# Nanobody variants against a DUF4286 domain-containing protein

The target was a DUF4286 domain-containing protein.

Target sequence: MIIYNVTIKVSPEINLDWLIWMKEIHIPGILDTGLFHDYRMSRLLEQDDTDGPTYTVQYYTDSYENYQTYLQEYAAKFRELSFDMWGDNFVAFRTVMQVV

Starting nanobody, numbered sequentially rather than by an antibody scheme: QGQLVESGGGLVQPGGSLRLSCADAGDFSRTSILAWYRQAPGKERELVARIFSPTSTKYADFVKGRFTISRDNAKSTLYLQMNSLKPEDTAMYYCARLEKKTGLPTEPSYWGQGTRVTVSA

The predicted pose of the binder on its target:
């Protein structure tokens, strides 16, 4: 089991609109690639939220090859779309993990 | 879904203003991304502006602050305020709804009939 983890800090100004967009548009779009079979979205607690809240989205796949295909074929387009929607009003950090 | 109907086009002089409207016979989804496109004779359709919400708008580079996109979800209406119009802005203007497609989250899937804008001395 591979987990593609995205950690996102969003400005307070976009937070509510960004959450709607994430749930209704962006995450469904990533799942529609067929490369990930599930996701979980969480808000980080016990953080300094002065500059806005921080969230994680974890995408689950059984295959490291599916993750590599996502990187090769889709990741840049989805990042470009996110920047086109929100500009510099968020920052994202990405990790890949294997369930042990 | 609904049928998109544009209005507000016309003939104006350079430097003039027009306000385009786009009505949806159905109801706008709050999750819809709405856009204005234009097509000049002999050219491909190009994005003018798109809006998800007041905090998420994008404008083509050629707009350079002259146009403002807005939406009124209570009236199911999309607007384009066009100021400082130039002859190069002469085109058919189309309202579009961007809906999720397999693999990619935003592509135009519904188009209106268009409204003509002519900017001429």
């Amino acid at each position: 089991m591979i987990i593609y983890n995205v950690t996102i800090k969003v400005s307070p100004e976009i937070n509510l609109d960004w959450l709607i967009w994430m749930k209704e548009i962006h995450i469904p779009g990533i799942l529609d690639t067929g490369l990930f079979h599930d996701y979980r979205m969480s808000r980080l607690l016990e953080q300094d939220d002065t500059d806005g809240p921080t969230y994680t989205v974890q995408y689950y796949t059984d295959s490291y090859e599916n993750y590599q295909t996502y990187l090769q074929e889709y990741a840049a387009k989805f990042r470009e779309l996110s920047f086109d929607m929100w500009g510099d009003n968020f920052v994202a950090f990405r990790t890949v993990m294997q369930v042990v | 879904q609904g049928q998109l109907v544009e209005s507000g086009g016309g003939l104006v002089q350079p430097g003039g203003s027009l306000r385009l409207s786009c009505a949806d016979a159905g109801d706008f989804s709050r999750t819809s991304i709405l856009a204005w496109y234009r097509q000049a004779p002999g050219k491909e359709r190009e994005l003018v502006a798109r809006i998800f919400s007041p905090t998420s708008t994008k404008y083509a580079d050629f707009v350079k602050g002259r146009f403002t996109i807005s939406r009124d979800n209570a009236k199911s209406t999309l607007y384009l305020q066009m100021n400082s119009l130039k002859p190069e802005d002469t085109a058919m203007y189309y309202c579009a709804r961007l809906e999720k497609k397999t693999g990619l989250p935003t592509e135009p899937s519904y188009w209106g009939q268009g409204t003509r804008v002519t900017v001429s001395a």

All structures and binding outcomes were predicted from modelled interfaces, and none was measured.

## 1. Phe52Gln

Predicted binding strength for the Phe52Gln variant was far lower than for the starting design, which remained the current lead. In the binder's CDR2, Phe52 had rested against target Trp21, Ile25, Met85 and Trp86. With glutamine there, the complex could not be modelled reliably. A flexible, polar amide was probably a poor substitute for an aromatic ring on so hydrophobic a patch.

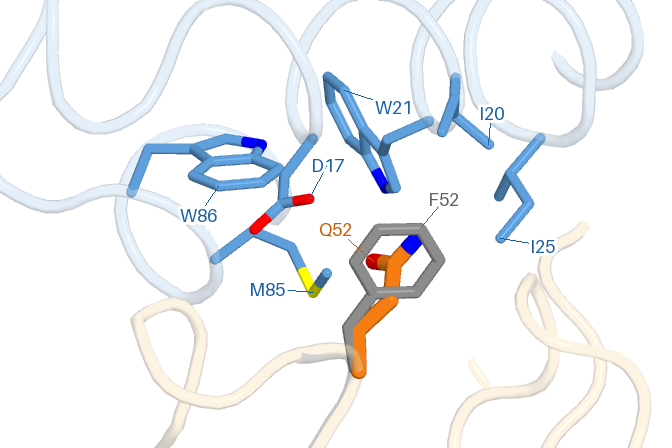
Phe52Gln overlaid on the earlier pose, with the old side chain in gray, the new one in orange and target residues, including Trp21, Ile25, Met85 and Trp86, in blue. In every panel, a dashed line is a polar contact in that particular model; the text follows the consensus of the predictions, so the two can differ.

## 2. Leu104Asp

Binding to the target was computed for the Leu104Asp variant, and the result was approximate parity with the current lead. Leucine and aspartate at this CDR3 position both lay against target Lys77. An acid is compatible with a neighbouring lysine, which may explain the tolerance, although no salt bridge appeared. The swap was not kept.

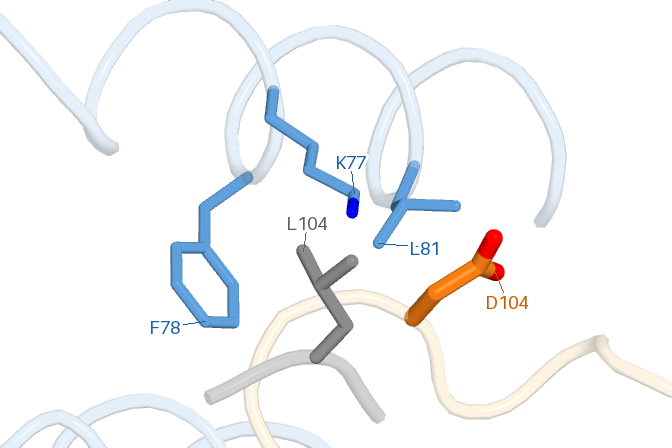
Leu104Asp beside target Lys77, Phe78 and Leu81.

## 3. Thr102Gln

With Thr102Gln, the complex was predicted to form more readily, and this variant became the current lead. Threonine in CDR3 had only grazed target Asp32, whereas glutamine settled against it, plausibly because its longer polar side chain could span the gap. Elsewhere, binder Arg30 gained contact with target Ile20, and binder Leu104 with target Leu81, so the benefit may not have been purely local.

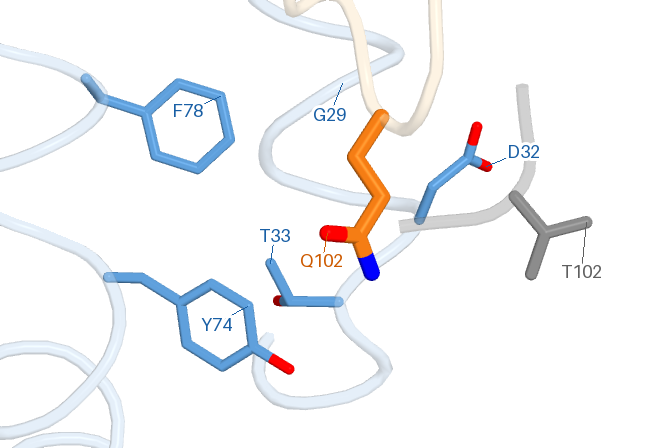
Thr102Gln near target Gly29, Asp32 and Thr33, with the old binder overlaid on the new pose.

## 4. Arg50Asn

Against the current lead, Arg50Asn gave much weaker predicted binding and was dropped. Arg50 in CDR2 had formed a salt bridge with target Asp84 and a hydrogen bond to that residue's backbone. The variant had no dependable placement on the target. Asparagine is short and neutral, and it presumably lacked both the reach and the charge for this pairing.

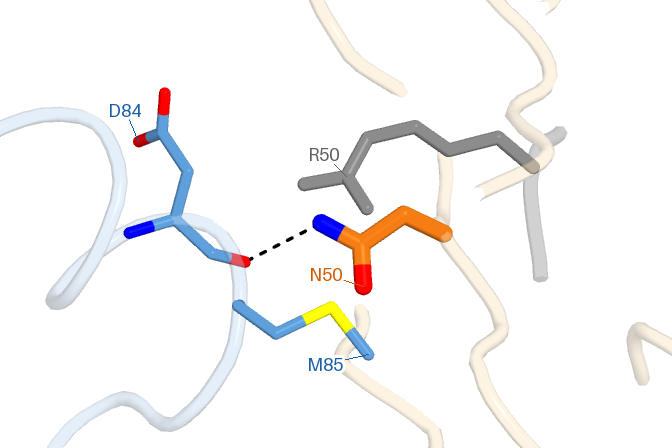
Arg50Asn beside target Asp84 and Met85.

## 5. Phe52Val + Pro105Ile

The Phe52Val + Pro105Ile variant was compared with the current lead, and its modelled binding was judged far worse. Binder Phe52 had covered target Trp21, Ile25, Met85 and Trp86, while Pro105 in CDR3 had met target Leu81. No trustworthy complex emerged. Valine was probably too small to replace the ring, though the two effects could not be separated, and neither swap was retained.

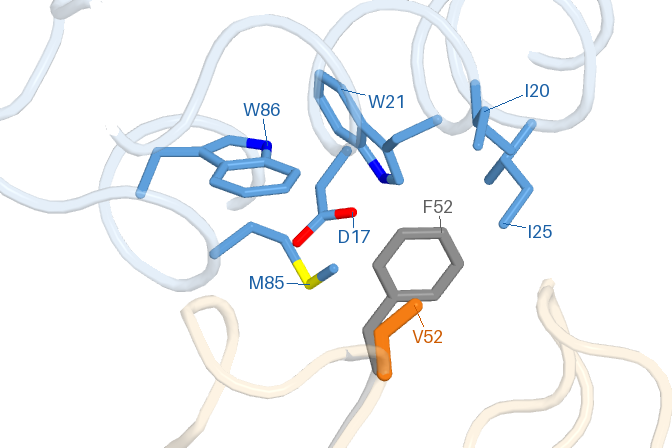
Phe52Val overlaid on the earlier pose, among target Trp21, Ile25, Met85 and Trp86.

## 6. Thr55Val + Lys100Phe

Predicted affinity following Thr55Val + Lys100Phe turned out higher, and both swaps joined Gln102 in the current lead. In CDR2, Val55 gave up threonine's hydrogen bond to target Asp17 but stayed against that residue and Ile14. In CDR3, Phe100 kept lysine's contact with target Ile25 and also reached Met85, while binder Leu104 lost target Leu81. Fuller coverage of hydrophobic surface may have outweighed these losses, but neither swap could be credited alone.

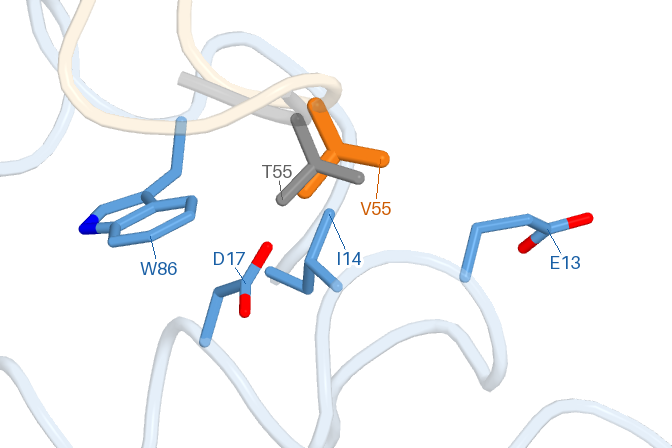
Thr55Val beside target Glu13, Ile14, Asp17 and Trp86.

## 7. Gly103Trp

Modelled binding strength for Gly103Trp was far below that of the current lead, so glycine stayed. This CDR3 residue had lightly brushed target Ile25, Gly29, Phe78 and Leu81, and the tryptophan variant could not be positioned with any certainty. The loop probably passed too close to the target to leave room for a side chain, particularly a bulky indole.

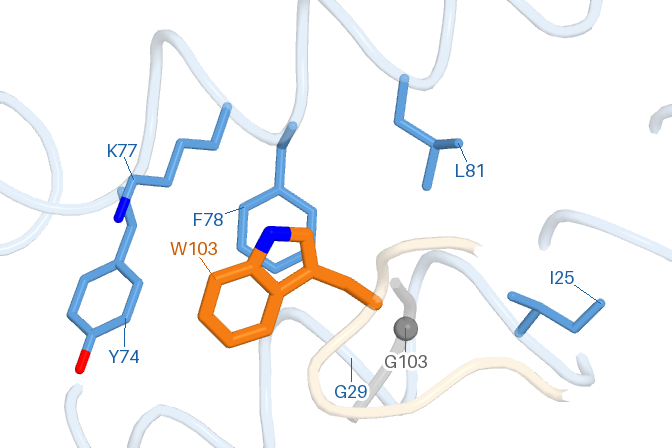
Gly103Trp among target Ile25, Gly29, Phe78 and Leu81.

## 8. Ser53Glu + Ser56Pro

For Ser53Glu + Ser56Pro, the computed result was a large loss of binding relative to the current lead. In CDR2, Ser53 had hydrogen-bonded to target Asp17, while Ser56 had bonded to the backbone of target Met85 and leaned on Trp86. The variant yielded no credible complex and was discarded. Glutamate may have repelled Asp17, and proline has neither a hydroxyl nor a backbone NH to donate a hydrogen bond, so either could have been responsible.

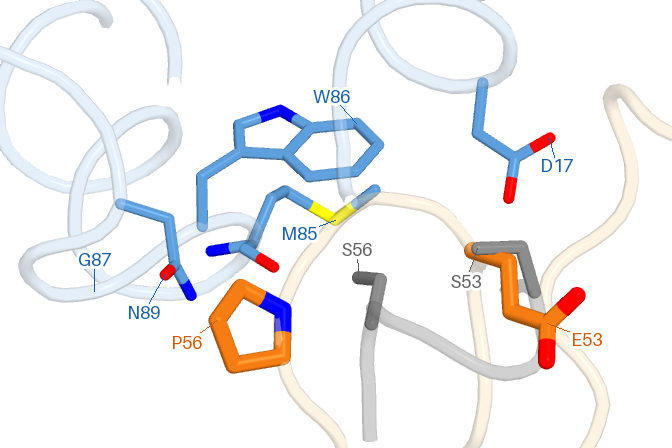
Ser53Glu + Ser56Pro overlaid on the earlier pose, near target Asp17, Met85 and Trp86.

## 9. Pro54Glu + Ser56Ile

With Pro54Glu + Ser56Ile, the complex was expected to form far less readily, and the current lead stood. Binder Pro54 had only skimmed target Asp17, whereas Ser56 had engaged target Trp86 and the Met85 backbone. The variant's binding geometry was unresolved. As in the preceding trial, an acid was introduced near Asp17 while the Ser56 hydroxyl was removed, leaving the same two explanations entangled.

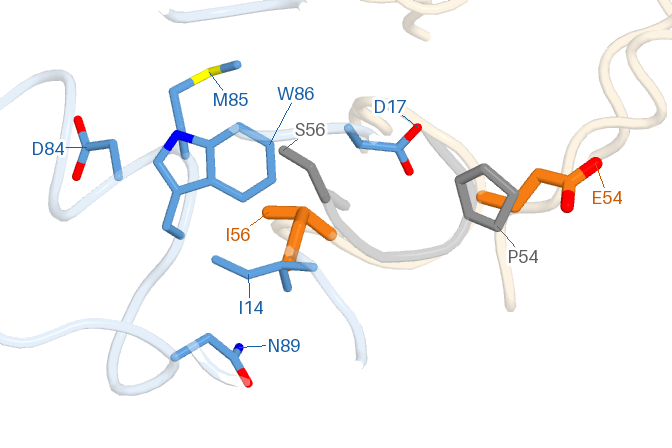
Pro54Glu + Ser56Ile near target Ile14, Asp17, Met85 and Trp86.

## 10. Val55Ile + Pro105Tyr

Relative to the current lead, Val55Ile + Pro105Tyr was predicted to bind much more weakly and was set aside. Binder Ile55 kept valine's contact with target Ile14 but exchanged Asp17 for Trp86. Binder Tyr105 lay against target Leu81, as proline had, and added a hydrogen bond to Asp84. These apparently reasonable contacts did not explain the loss.

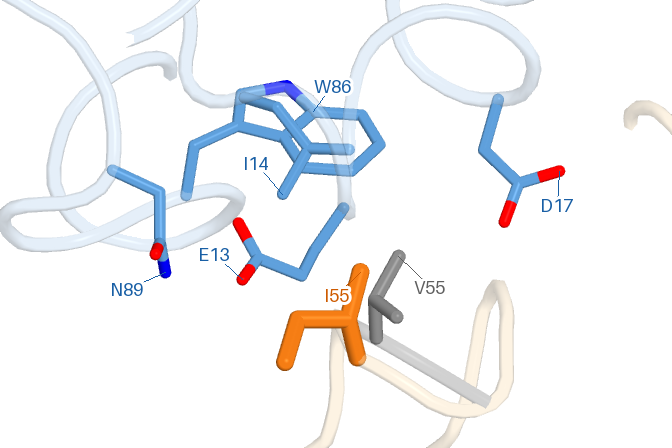
Val55Ile beside target Ile14, Asp17 and Trp86.

## 11. Leu104Ile

Leu104Ile was assessed against the current lead, and its predicted binding was judged worse. By this stage, binder Leu104 rested on target Lys77 and Phe78. Isoleucine retained Lys77 but met Leu81 in place of Phe78. Since the two side chains are isomers, shape probably mattered, with branching nearer the backbone suiting the aromatic neighbour less well. Leucine was kept.

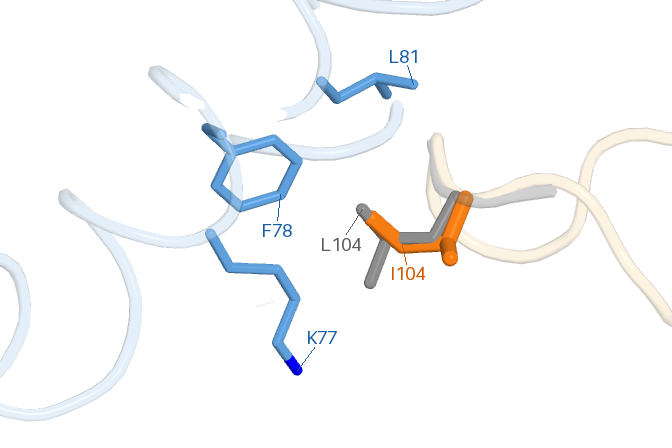
Leu104Ile with target Lys77, Phe78 and Leu81.

## 12. Ser53Asn

Computed affinity following Ser53Asn turned out lower, and the swap was not adopted. Asparagine at this CDR2 position still touched target Asp17 but did not reproduce serine's hydrogen bond to it. Although an amide can donate such a bond, the shorter serine apparently held its donor at a more suitable distance or angle.

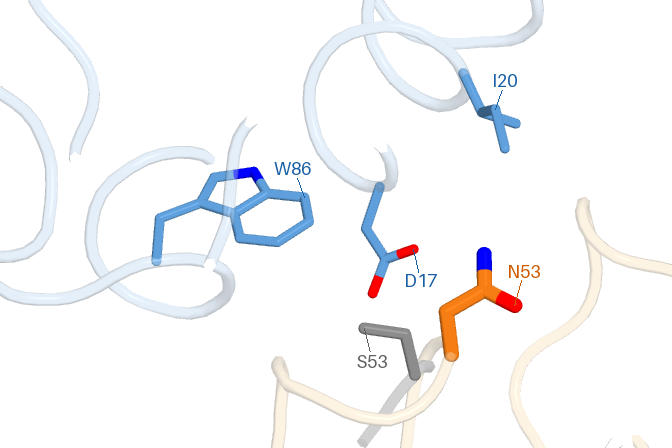
Ser53Asn beside target Asp17, Ile20 and Trp86.

## 13. Leu104Thr

Predicted binding strength for Leu104Thr was lower than for the current lead, which was retained. Where leucine had sat against target Lys77 and Phe78, the smaller threonine made only glancing contact with Lys77 and Leu81. Binder Arg30 also lost a salt bridge to target Glu24, and binder Thr31 and Val55 lost contact with target Ile25 and Asp17, respectively. Losses across all three loops suggested a shift in how the nanobody was seated.

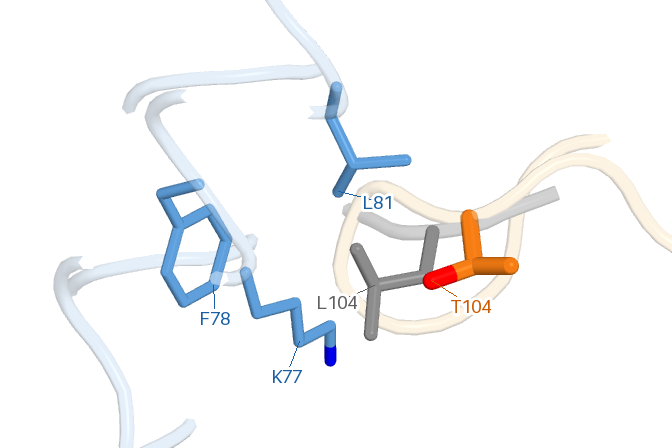
Leu104Thr near target Lys77, Phe78 and Leu81.

## 14. Thr31His + Phe52Leu

Binding was modelled for Thr31His + Phe52Leu, and the result was a large loss relative to the current lead. Thr31 in CDR1 had contacted target Glu24 and Ile25, next to the hydrophobic patch under binder Phe52. The variant found no convincing orientation and was dropped. Leucine may have been unable to replace a flat ring despite being hydrophobic, although crowding by histidine could also have contributed.

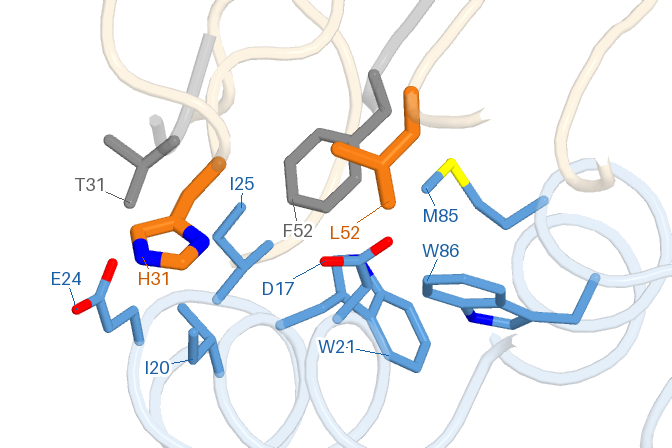
Thr31His + Phe52Leu near target Trp21, Glu24, Ile25, Met85 and Trp86.

## 15. Phe52Trp + Pro105Leu

With Phe52Trp + Pro105Leu, the complex was predicted to form more readily, and both swaps entered the current lead. Binder Trp52 preserved the contacts with target Trp21, Ile25, Met85 and Trp86 and extended to Asp17 and Ile20. Binder Leu105 met target Leu81 more loosely than proline had. The broader aromatic surface was the likelier source of the gain, but no variant isolated it.

Nearby, binder Arg30 settled against target Glu24, and binder Thr31 lost target Glu24 and Ile25. Binder Ser53 lay less snugly on target Asp17 but kept its hydrogen bond.

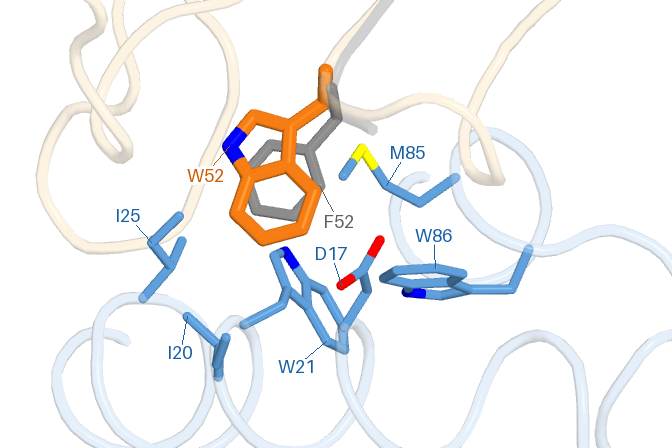
Phe52Trp among target Asp17, Ile20, Trp21, Ile25, Met85 and Trp86.

## 16. Arg30Ser + Gly103Ala

Against the current lead, Arg30Ser + Gly103Ala gave much weaker modelled binding and was not carried forward. Arg30 in CDR1 had lain along target Ile20 and Glu24, forming a salt bridge with the latter, whereas serine offered only a hydrogen bond to Glu24. Binder Ala103 met target Ile25, Gly29 and Phe78 more closely than glycine had, while binder Gln102 lost target Asp32. The missing charge, a methyl group displacing CDR3, or both could account for the result.

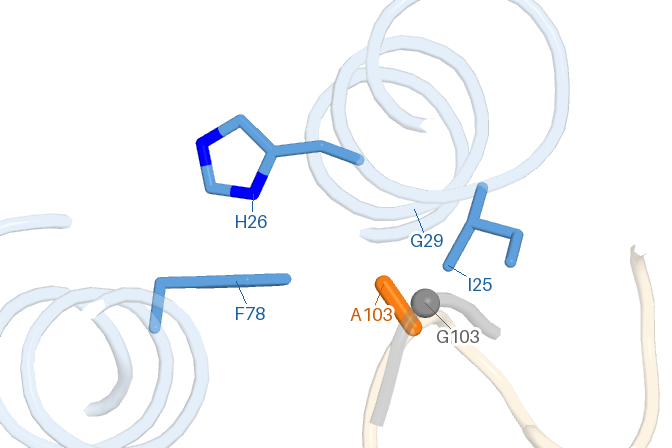
Gly103Ala beside target Ile25, His26, Gly29 and Phe78.

## 17. Trp52Arg

The Trp52Arg variant was compared with the current lead, and its computed binding was judged far worse. Binder Trp52 had spanned target Asp17, Ile20, Trp21, Ile25, Met85 and Trp86, and arginine gave no reliable model of the complex. Any attraction to Asp17 probably could not repay the cost of burying a charge among hydrophobic residues. Tryptophan stayed.

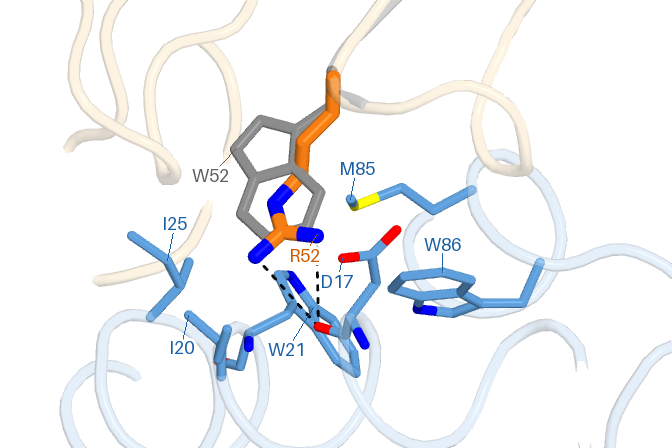
Trp52Arg among target Asp17, Trp21, Ile25, Met85 and Trp86.

## 18. Ser53Gly + Leu104Gln

Predicted affinity following Ser53Gly + Leu104Gln turned out far lower, leaving the current lead unchanged. Binder Gly53 lost serine's hydrogen bond to target Asp17 and made no lasting contact, although its neighbour Pro54 now met that aspartate. Binder Gln104 kept target Lys77 but lost Phe78. Both losses echoed earlier single swaps at these positions, so each may have contributed.

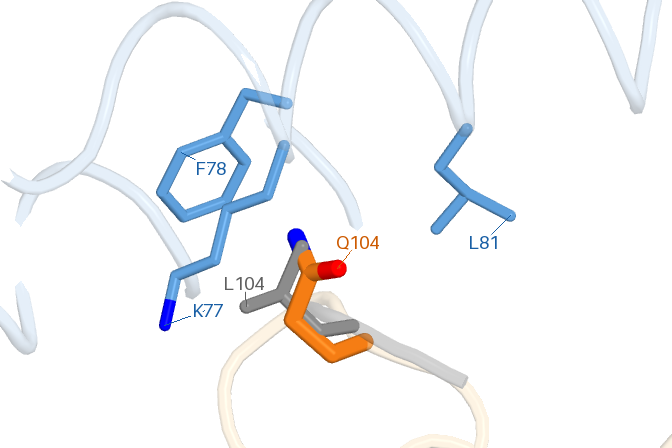
Leu104Gln beside target Lys77, Phe78 and Leu81.

## 19. Gln102His + Leu104Trp

Modelled binding strength for Gln102His + Leu104Trp was lower than for the current lead, and neither swap was kept. Binder His102 hydrogen-bonded to target Asp32, which glutamine had simply rested against, and binder Trp104 retained leucine's contacts with target Lys77 and Phe78. The contacts gave no clear reason for the decline, although two rigid rings may have been harder for the loop to accommodate.

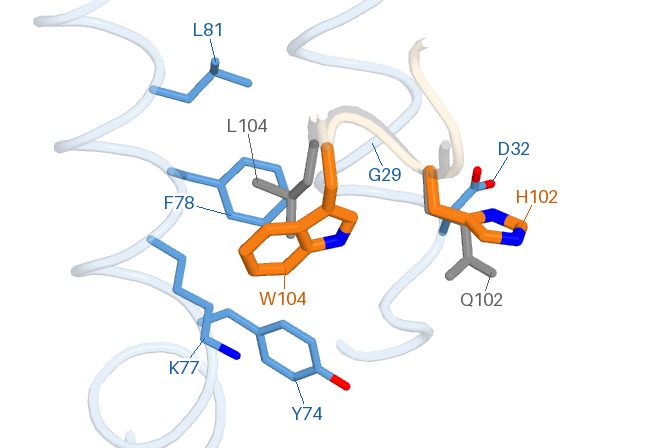
Gln102His + Leu104Trp near target Asp32, Lys77 and Phe78.

## Final design and target preferences

The best design overall came from trial 15 and was predicted to bind far better than the start, with a confidently modelled interface. It carried Phe52Trp + Thr55Val + Lys100Phe + Thr102Gln + Pro105Leu.

Final sequence: QGQLVESGGGLVQPGGSLRLSCADAGDFSRTSILAWYRQAPGKERELVARIWSPVSTKYADFVKGRFTISRDNAKSTLYLQMNSLKPEDTAMYYCARLEFKQGLLTEPSYWGQGTRVTVSA

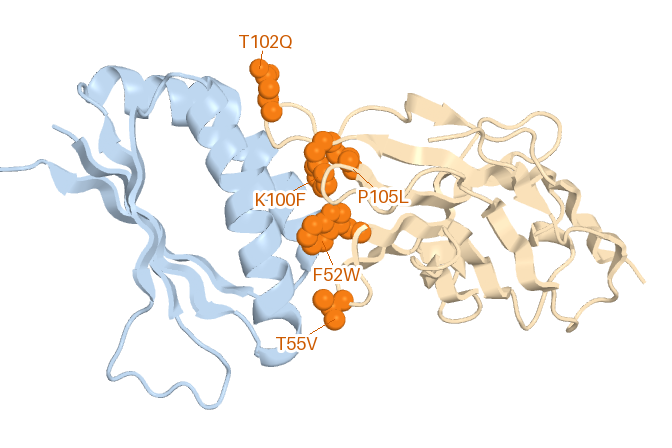
The whole final complex, with the target in pale blue, the binder in pale orange and side chains that differ from the start as orange spheres.

The predictions favored a large aromatic residue at binder position 52, covering target Trp21, Ile25, Met85 and Trp86. Around it they favored hydrophobic support from binder Val55, on target Ile14, and binder Phe100, on target Ile25, Leu81 and Met85, although these two were introduced only as a pair.

The target's surrounding acids were best served by basic or polar partners: binder Arg50 and Lys58 for Asp84, Arg30 for Glu24, Ser53 for Asp17 and Gln102 for Asp32. Single swaps supported Arg50, Ser53 and Gln102, whereas Lys58 was never varied. Arg30 was changed only in combination, as was binder Ser56, which bonded to the target's Met85 backbone.

In CDR3, the predictions favored glycine at 103 and leucine at 104, against target Lys77 and Phe78, although aspartate at 104 was tolerated in the starting design. Position 105 showed no separable preference. The changes to avoid, on these predictions, were replacing the aromatic ring at binder position 52, removing Arg50 or the Ser53 hydroxyl, and adding bulk at 103.